Reshaping a nanobody against the UPF0237 protein ENW53_05135

An isoleucine sits on a strand of the UPF0237 protein ENW53_05135, offering a partner both a greasy side chain and a backbone open to hydrogen bonding. Acidic residues follow it along the strand, and a nearby helix adds small side chains and an arginine. This was the site for a nanobody whose variants, chosen by a script, were each compared with the best design so far. Every structure and every effect on binding here is a model's prediction, plausible perhaps, but never measured.

The target sequence, possibly one domain of the protein: MSAKELAVITVMGRDRPGLVAGISRVLAENEVNIEDISQTILQDMFSMILMVDISSCKVSFEDLDEALQQEGRRLGVKILMQHKKIFDFMHRI

The starting nanobody: QVQLVESGGGLVQAGGSLRLSCAASGFTSRIFVMYWYRQAPGKEREWVAAIDWNSGTTEYADSVKGRFTISRDNAKNTVYLQMNSLKPEDTAVYYCYVLARRSYWGQGTQVTVSA

Predicted structure:
Amino acid sequence: MSAKELAVITVMGRDRPGLVAGISRVLAENEVNIEDISQTILQDMFSMILMVDISSCKVSFEDLDEALQQEGRRLGVKILMQHKKIFDFMHRI
Amino acid sequence: QVQLVESGGGLVQAGGSLRLSCAASGFTSRIFVMYWYRQAPGKEREWVAAIDWNSGTTEYADSVKGRFTISRDNAKNTVYLQMNSLKPEDTAVYYCYVLARRSYWGQGTQVTVSA
């Protein structure tokens, strides 16, 4: 089965060099492909939303989430990952 | 159409040097980051080096630090990997990875380091 399994990653915090590089490295190392990026920088505040395909991810969702959380702490930003199915479920309400 | 063209691979003796290139074309959005990855036979693909496109900030895996240098030519949308003091353990297919609007992978170039 090669159907895509999507997750949404939200990144927020103070803008600095290396944010995109650090986050994308964690994703690439776990074989998570980035399907789309939307980035906004307002003054010194960084905001980014990534749609990623986790269907080939080499670790569990929880382990990927922990890896992203650790990278967020290293970079000084908040990173949240949510499975797209959770968005679809919540939207029904 | 987006294309990634890797070159510079080949056979080299241990202690030697190679310079890999990855030329990116067909991008209509800006490039954020370019990377080199490698995969040896029977092993998992591993990260080697990264360069942030705007700032030029570089990062390296511990296994290559001090021996490999990543660089870029923004005018040509090209990233380079200068590989010095090569070891047989560096034998792998080296992949270019480009992050723009989405992630793109090259087809890879073989590097073989003989003892």
């Amino acid at each position: 089965m090669s159907a895509k399994e999507l997750a949404v990653i939200t990144v927020m915090g103070r803008d600095r060099p290396g944010l995109v590089a650090g986050i994308s490295r964690v994703l690439a190392e776990n074989e998570v492909n980035i399907e789309d990026i939307s980035q906004t920088i307002l003054q010194d505040m960084f905001s980014m939303i990534l749609m990623v395909d986790i269907s080939s991810c080499k670790v569990s969702f929880e382990d990927l989430d922990e890896a992203l959380q650790q990278e967020g702490r290293r970079l000084g930003v908040k990173i949240l990952m949510q499975h797209k199915k959770i968005f679809d479920f919540m939207h029904r309400i | 159409q987006v294309q990634l063209v890797e070159s510079g691979g080949g056979l080299v003796q241990a202690g030697g040097s190679l310079r890999l290139s990855c030329a990116a074309s067909g991008f209509t959005s800006r490039i954020f980051v370019m990377y080199w990855y490698r995969q040896a036979p029977g092993k998992e693909r591993e990260w080697v080096a990264a360069i942030d496109w705007n700032s030029g900030t570089t990062e390296y895996a511990d296994s290559v630090k001090g021996r490999f240098t990543i660089s870029r030519d923004n005018a040509k949308n090209t990233v380079y990997l200068q590989m010095n003091s090569l070891k047989p353990e560096d034998t792998a297919v080296y992949y270019c990875y480009v992050l723009a609007r989405r992630s793109y992978w090259g087809q890879g170039t073989q590097v073989t380091v003989s003892a």

Numbering runs sequentially along each chain and follows no antibody scheme. At the start, the nanobody's third binding loop, CDR3, lay along the target strand from Ile34, that isoleucine, to Ile37. Its first loop, CDR1, faced the helix carrying the target's Val20, Ala21, Ser24 and Arg25. All swaps are in the nanobody.

The first candidate was L99S, in CDR3, where Leu99 rested against the target's Ile34 and Ile37. The swap was predicted to weaken binding, and the model could no longer place the nanobody with confidence. A polar serine is probably a poor partner for those oily side chains.

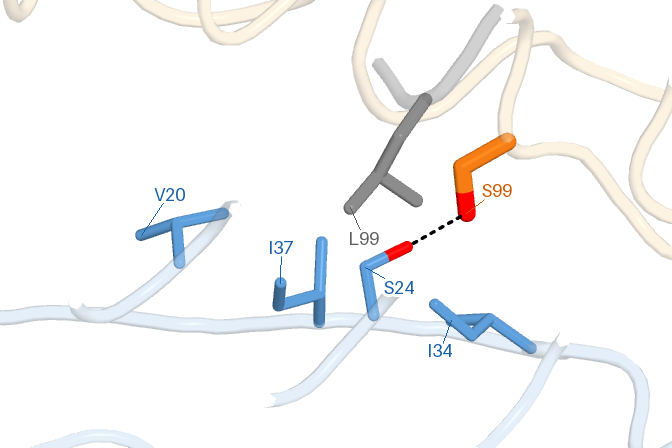
L99S near the target's Val20, Ser24, Ile34 and Ile37, with the old side chain gray, the new one orange and target residues blue. Each close-up shows one of several predicted models, with close polar atoms joined by dashes; the text follows the consensus of the predictions, so the two can differ.

Next came F32Y with Y35R, both in CDR1. Phe32 lay on the target's Val20 and Ile37, while Tyr35 leaned on the target's Arg25 and hydrogen-bonded to Ser24 and the backbone of Ala21 and Arg25. Computed binding stayed about level, so the starting design remained. Tyr32 kept the old contacts and added a hydrogen bond to the target's Gln39, and Arg35 reproduced much of the tyrosine's role. Either both swaps mattered little or their effects cancelled.

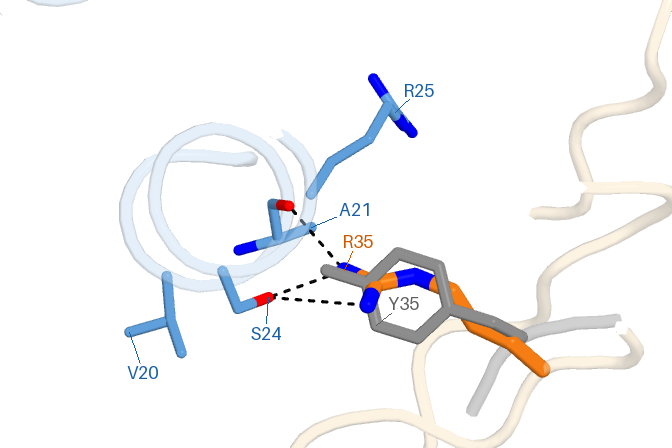
Y35R beside the target's Val20, Ala21, Ser24 and Arg25.

S55P changed a serine in the second loop, CDR2, that had no lasting contact with the target. Computed binding went down, and no reliable pose emerged. Contacts do not explain this, though proline restricts the backbone and may have distorted the loop.

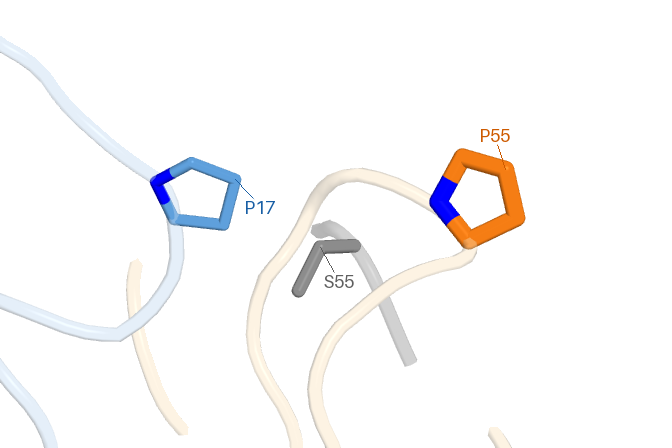
S55P and the target's Pro17.

Another candidate paired V33E with S103A. Val33 in CDR1 sat on the target's Val20 and Ala21, and Ser103 in CDR3 hydrogen-bonded to the backbone of the target's Ile34 through both its own backbone and its hydroxyl. The pair was predicted to weaken binding and left the placement uncertain. A charge on a nonpolar patch and a missing hydroxyl are both plausible causes.

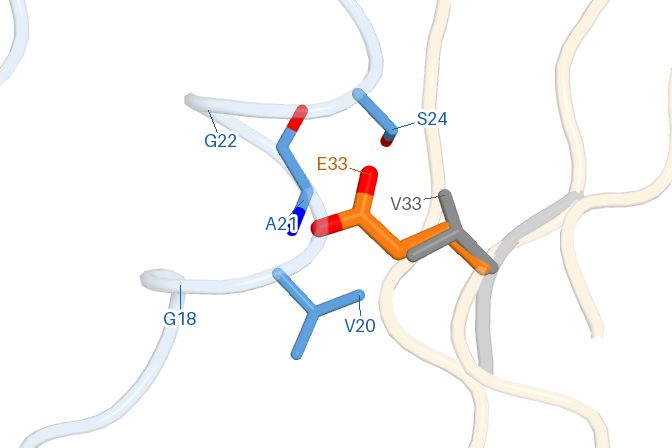
V33E, overlaid on the earlier pose, near the target's Val20, Ala21 and Ser24.

L99Y put an aromatic ring in place of the leucine touching the target's Ile34 and Ile37. Computed binding fell, with no dependable pose to inspect. Tyrosine has plenty of nonpolar surface, but may be too bulky for the space between strand and helix.

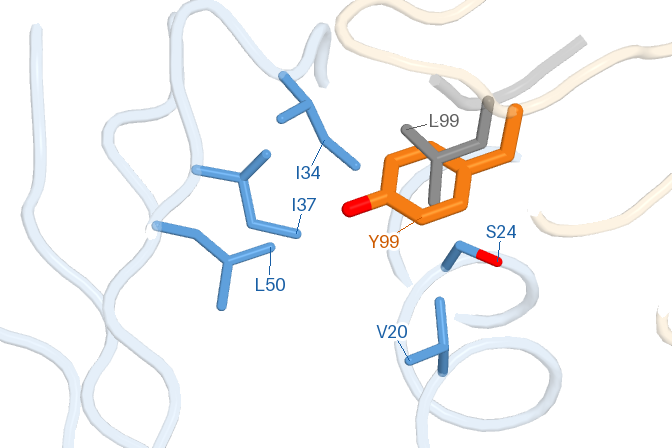
L99Y among the target's Val20, Ser24, Ile34, Ile37 and Leu50.

In CDR2, T57L replaced a threonine that only grazed the target's Pro17. Predicted binding hardly moved, and the swap was not kept. The model was unsure of the pose, so this is weak evidence that extra nonpolar surface here offers little.

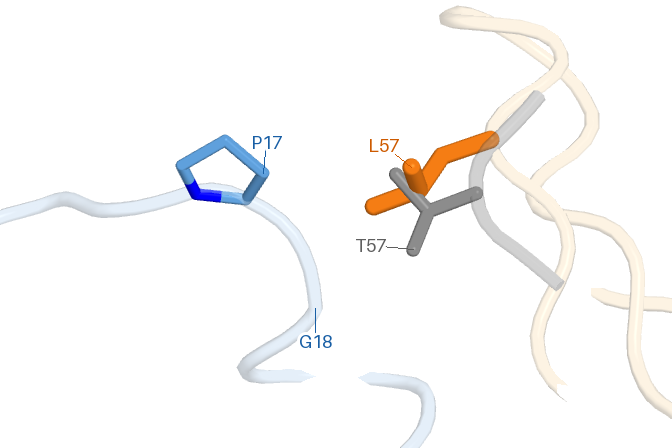
T57L near the target's Pro17 and Gly18.

R101Y and S103E came together in CDR3. Arg101 formed a salt bridge with the target's Asp36 and paired its backbone with Ile37, while Ser103 held the backbone of the target's Ile34. Down went computed binding, and the pose became unreliable. Removing a positive charge and adding a negative one beside an acidic strand could each hurt, and this candidate cannot separate them.

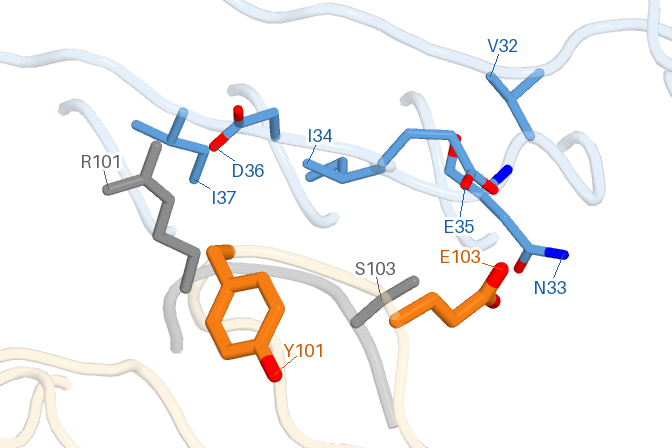
R101Y and S103E, overlaid on the earlier pose, along the target's strand from Val32 to Ile37.

The following candidate combined T57I, at the threonine brushing the target's Pro17, with L99N, at the leucine on the target's Ile34 and Ile37. It was predicted to weaken binding and gave no trustworthy pose. Asparagine is close to leucine in size but polar, which makes it the likelier cause, although the other swap may have contributed.

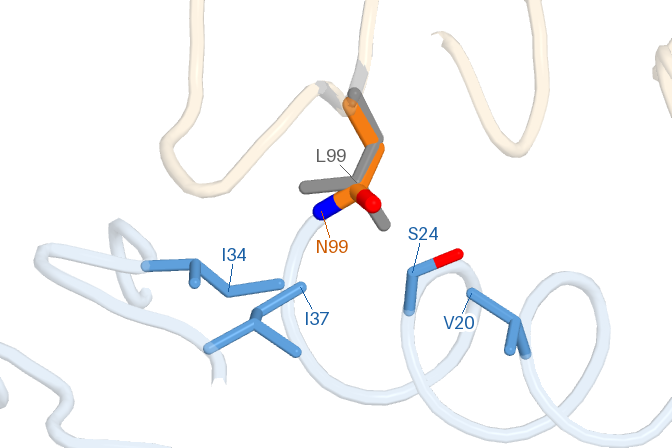
L99N, overlaid on the earlier pose, near the target's Val20, Ser24, Ile34 and Ile37.

R30L altered a CDR1 arginine that just reached the target's Gln39. Computed binding was essentially unchanged, and the starting design stayed. Leu30 made no persistent contact. The nanobody's Ser103 and Trp105 gained hydrogen bonds to the target's Asn33, a reminder that new contacts need not improve a prediction.

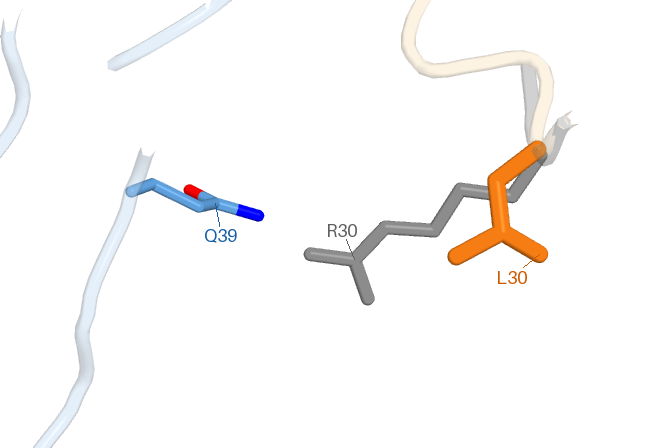
R30L and the target's Gln39.

S29F was then tried with T57A. Ser29 in CDR1 had no regular partner on the target, and Thr57 only skimmed the target's Pro17. The combination was predicted to weaken binding, and the model did not settle on a pose. With so little contact to lose, the interface offers no clear explanation.

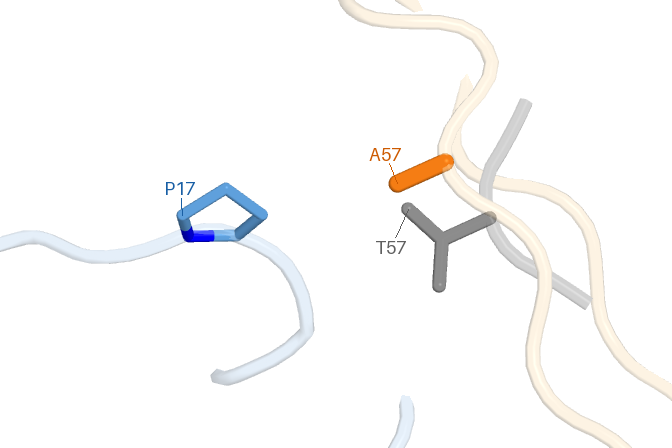
T57A next to the target's Pro17.

R102Y replaced a CDR3 arginine that lay against the target's Glu35 and formed a salt bridge with it, while also sitting near the like charge of the target's Lys4. Computed binding dropped, and the placement was doubtful. The attraction to the glutamate may have outweighed any repulsion from the lysine, or the ring may simply have fitted badly.

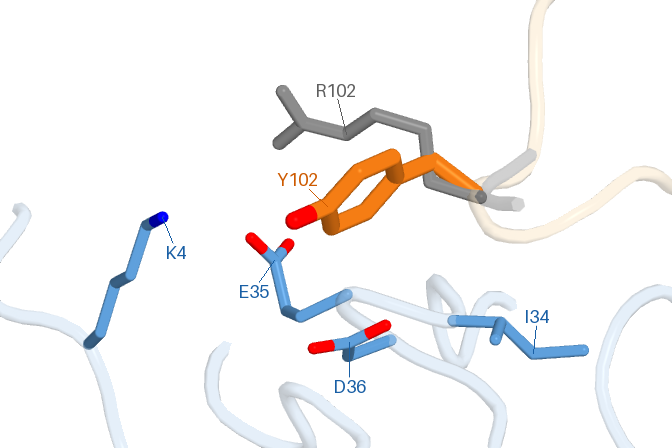
R102Y, overlaid on the earlier pose, near the target's Lys4, Ile34, Glu35 and Asp36.

With L99R, the leucine on the target's Ile34 and Ile37 became an arginine. This was predicted to weaken binding, again without a convincing pose. Although the strand carries acids, this position faces its nonpolar residues, where a long, charged side chain would probably be costly to bury.

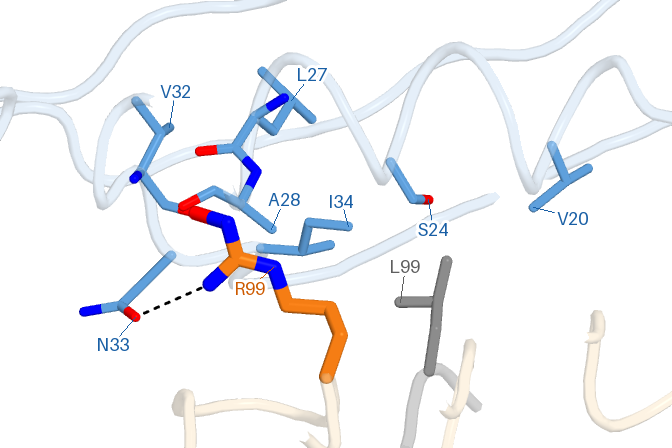
L99R near the target's Val20, Ser24, Leu27, Ala28 and Ile34.

D52N and S103A formed the next candidate. Asp52 in CDR2 made no sustained target contact, whereas Ser103 was hydrogen-bonded to the backbone of the target's Ile34. Computed binding went down and the pose was uncertain. Every candidate lacking that serine had now fared worse, which suggests its hydroxyl matters, but each also carried a second swap.

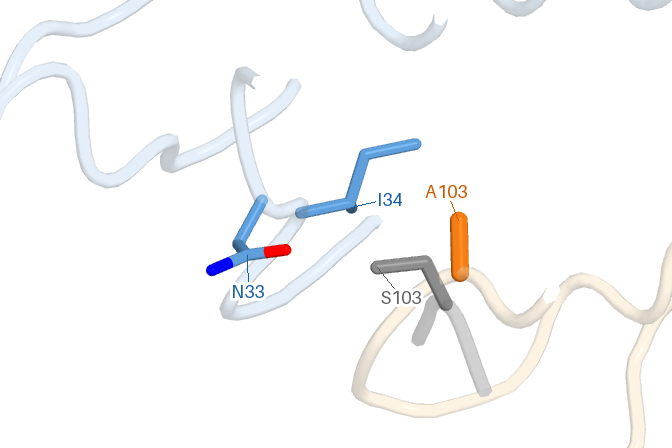
S103A beside the target's Asn33 and Ile34.

F32M exchanged the CDR1 ring lying on the target's Val20 and Ile37 for a flexible, nonpolar chain. The swap was predicted to strengthen binding, and this became the best design so far. Met32 touched the same residues as before, so the contacts alone do not explain the gain. Methionine may settle against those branched side chains more easily than a rigid ring.

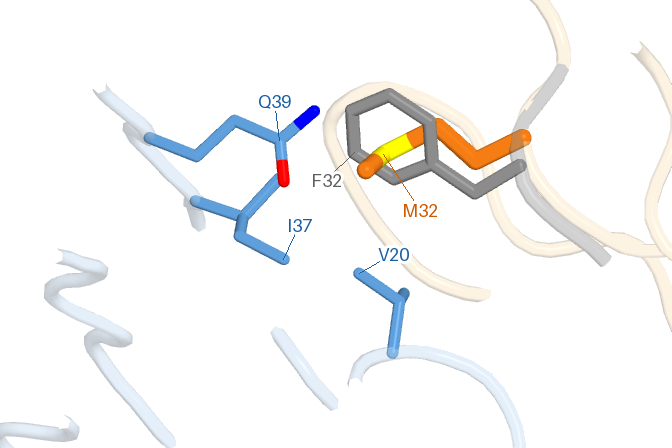
F32M against the target's Val20, Ile37 and Gln39.

On that background came L99V, at a leucine that now touched only the target's Ile34. Computed binding went up, and the valine was carried forward with Met32. Val99 kept the Ile34 contact and also met the target's Ser24. Elsewhere, the nanobody's Tyr35 regained a hydrogen bond to the backbone of the target's Arg25, and its framework Tyr37 reached the target's Glu29. Taken with the serine, tyrosine, asparagine and arginine results, this suggests a space suited to something compact and nonpolar.

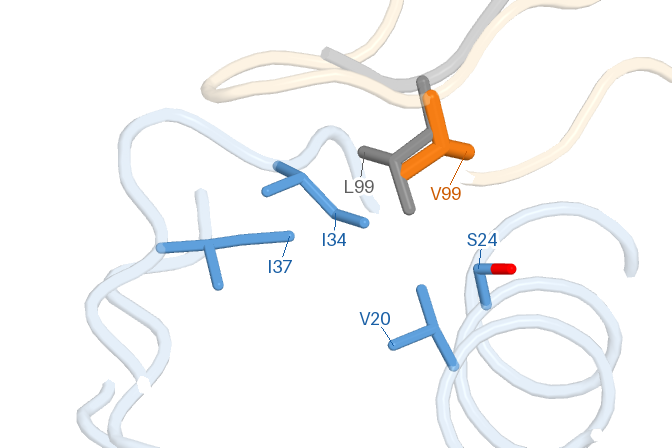
L99V among the target's Val20, Ser24, Ile34 and Ile37.

T57A returned on its own, trimming the threonine at the fringe of the target's Pro17. No real change in binding was predicted, and it was not adopted. Ala57 had no stable contact, and the nanobody's Val99 lost touch with the target's Ser24. This hints that S29F drove the earlier pair's decline, though the background had since changed.

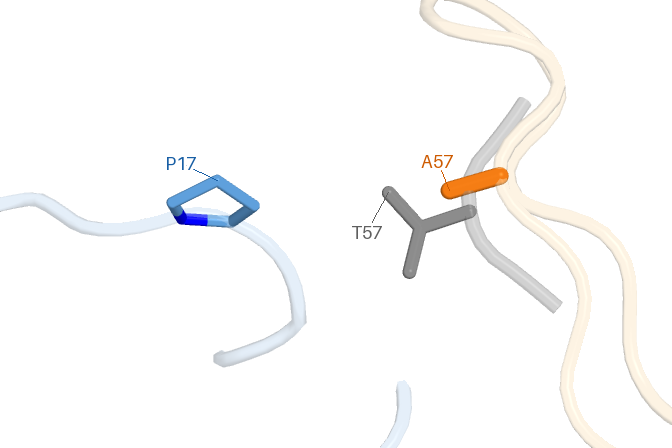
T57A and the target's Pro17.

R30L was also retried, with Arg30 by now making no consistent target contact. Computed binding held roughly steady, leaving the best design so far in place. Leu30 found no partner either, while the nanobody's Tyr35 and Val99 stopped resting on the target's Arg25 and Ser24, respectively. The side chain at position 30 seemed to contribute little directly.

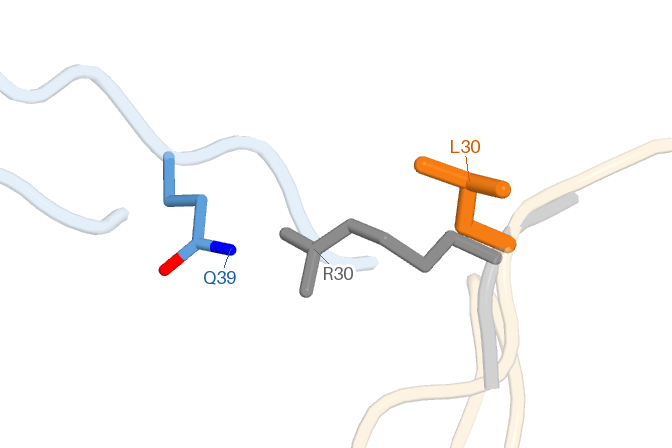
R30L near the target's Gln39.

V33L lengthened the CDR1 valine sitting on the target's Val20 and Ala21. It was predicted to weaken binding. Leu33 kept both partners, but the contacts that had arrived with Val99, to the target's Ser24, Arg25 backbone and Glu29, disappeared. The larger side chain may have propped the nanobody away from the helix.

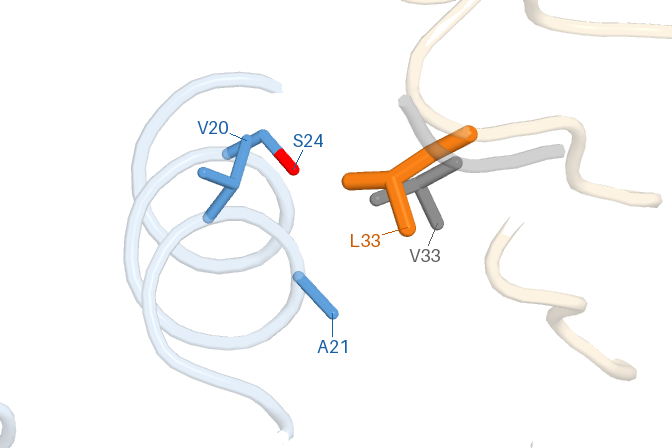
L33 replacing valine in the V33L swap, beside the target's Val20, Ala21 and Ser24.

R30P was combined with Y35S. Arg30 still had no steady partner, while Tyr35 pressed on the target's Ala21 and Arg25 and hydrogen-bonded to their backbones and to Ser24. Computed binding rose sharply, and both swaps were kept. Neither Pro30 nor Ser35 held a lasting contact with the target. Instead, the nanobody's Tyr97 gained the target's Ser24, Val99 traded Ser24 for the target's Val20, and Tyr37 left the target's Glu29. Removing a bulky side chain may have let the helix seat better, which the long arginine tried earlier would not have allowed. Proline may also have steadied CDR1, and neither swap was tested alone.

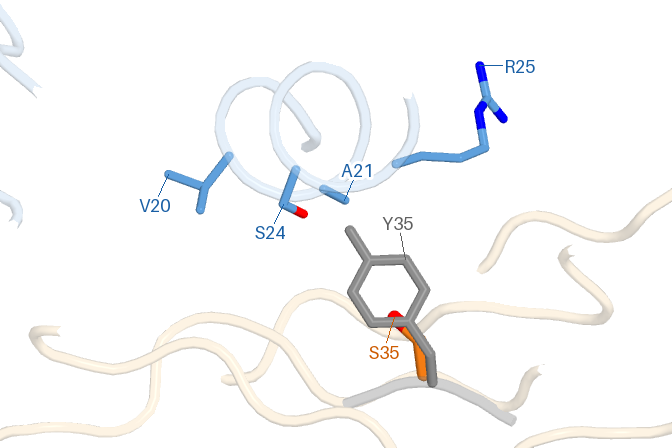
Y35S facing the target's Val20, Ala21, Ser24 and Arg25.

That candidate was the best overall. It carried R30P, F32M, Y35S and L99V, had a confidently modelled interface, and was predicted to bind far more strongly than the start.

The final nanobody: QVQLVESGGGLVQAGGSLRLSCAASGFTSPIMVMSWYRQAPGKEREWVAAIDWNSGTTEYADSVKGRFTISRDNAKNTVYLQMNSLKPEDTAVYYCYVVARRSYWGQGTQVTVSA

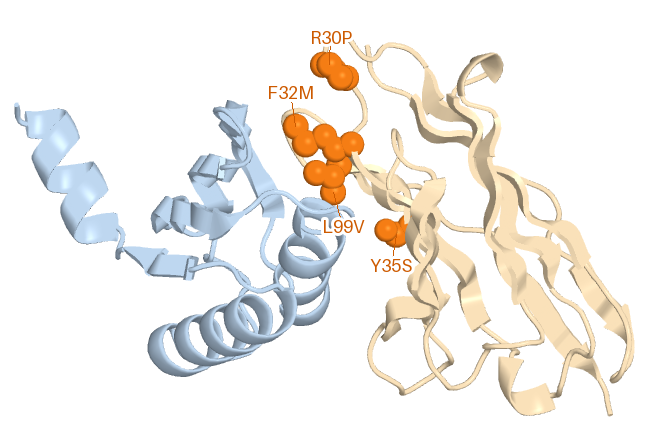
The final complex, with the target pale blue, the nanobody pale orange and side chains that differ from the start as orange spheres.

For this target, the predictions favor a close, nonpolar fit over Val20, Ala21, Ile34 and Ile37. On the nanobody, that meant flexible methionine at position 32 and compact valines at 33 and 99. They also favor a small serine at 35 together with proline at 30, even at the cost of hydrogen bonds. Around this core, the nanobody's Tyr37, Tyr97 and Trp105 covered the target's Ala28, and its Trp47 lay on the target's Arg25. Its Glu44 and Glu59 formed salt bridges with the target's Lys58 and Arg74, respectively, though none of these surrounding positions was varied.

Along the target's strand, the predictions favor keeping CDR3's backbone pairing, with Arg101 on the target's Asp36, Arg102 against its Glu35 and Ser103 bonded to its Ile34 backbone. The evidence for positions 101 and 103 comes only from paired swaps. Positions 30 and 57 offered little through direct contact. The changes to avoid, by these predictions, are polar, charged or bulky residues at 99, extra bulk and probably negative charge at 33, tyrosine at 102 and proline at 55.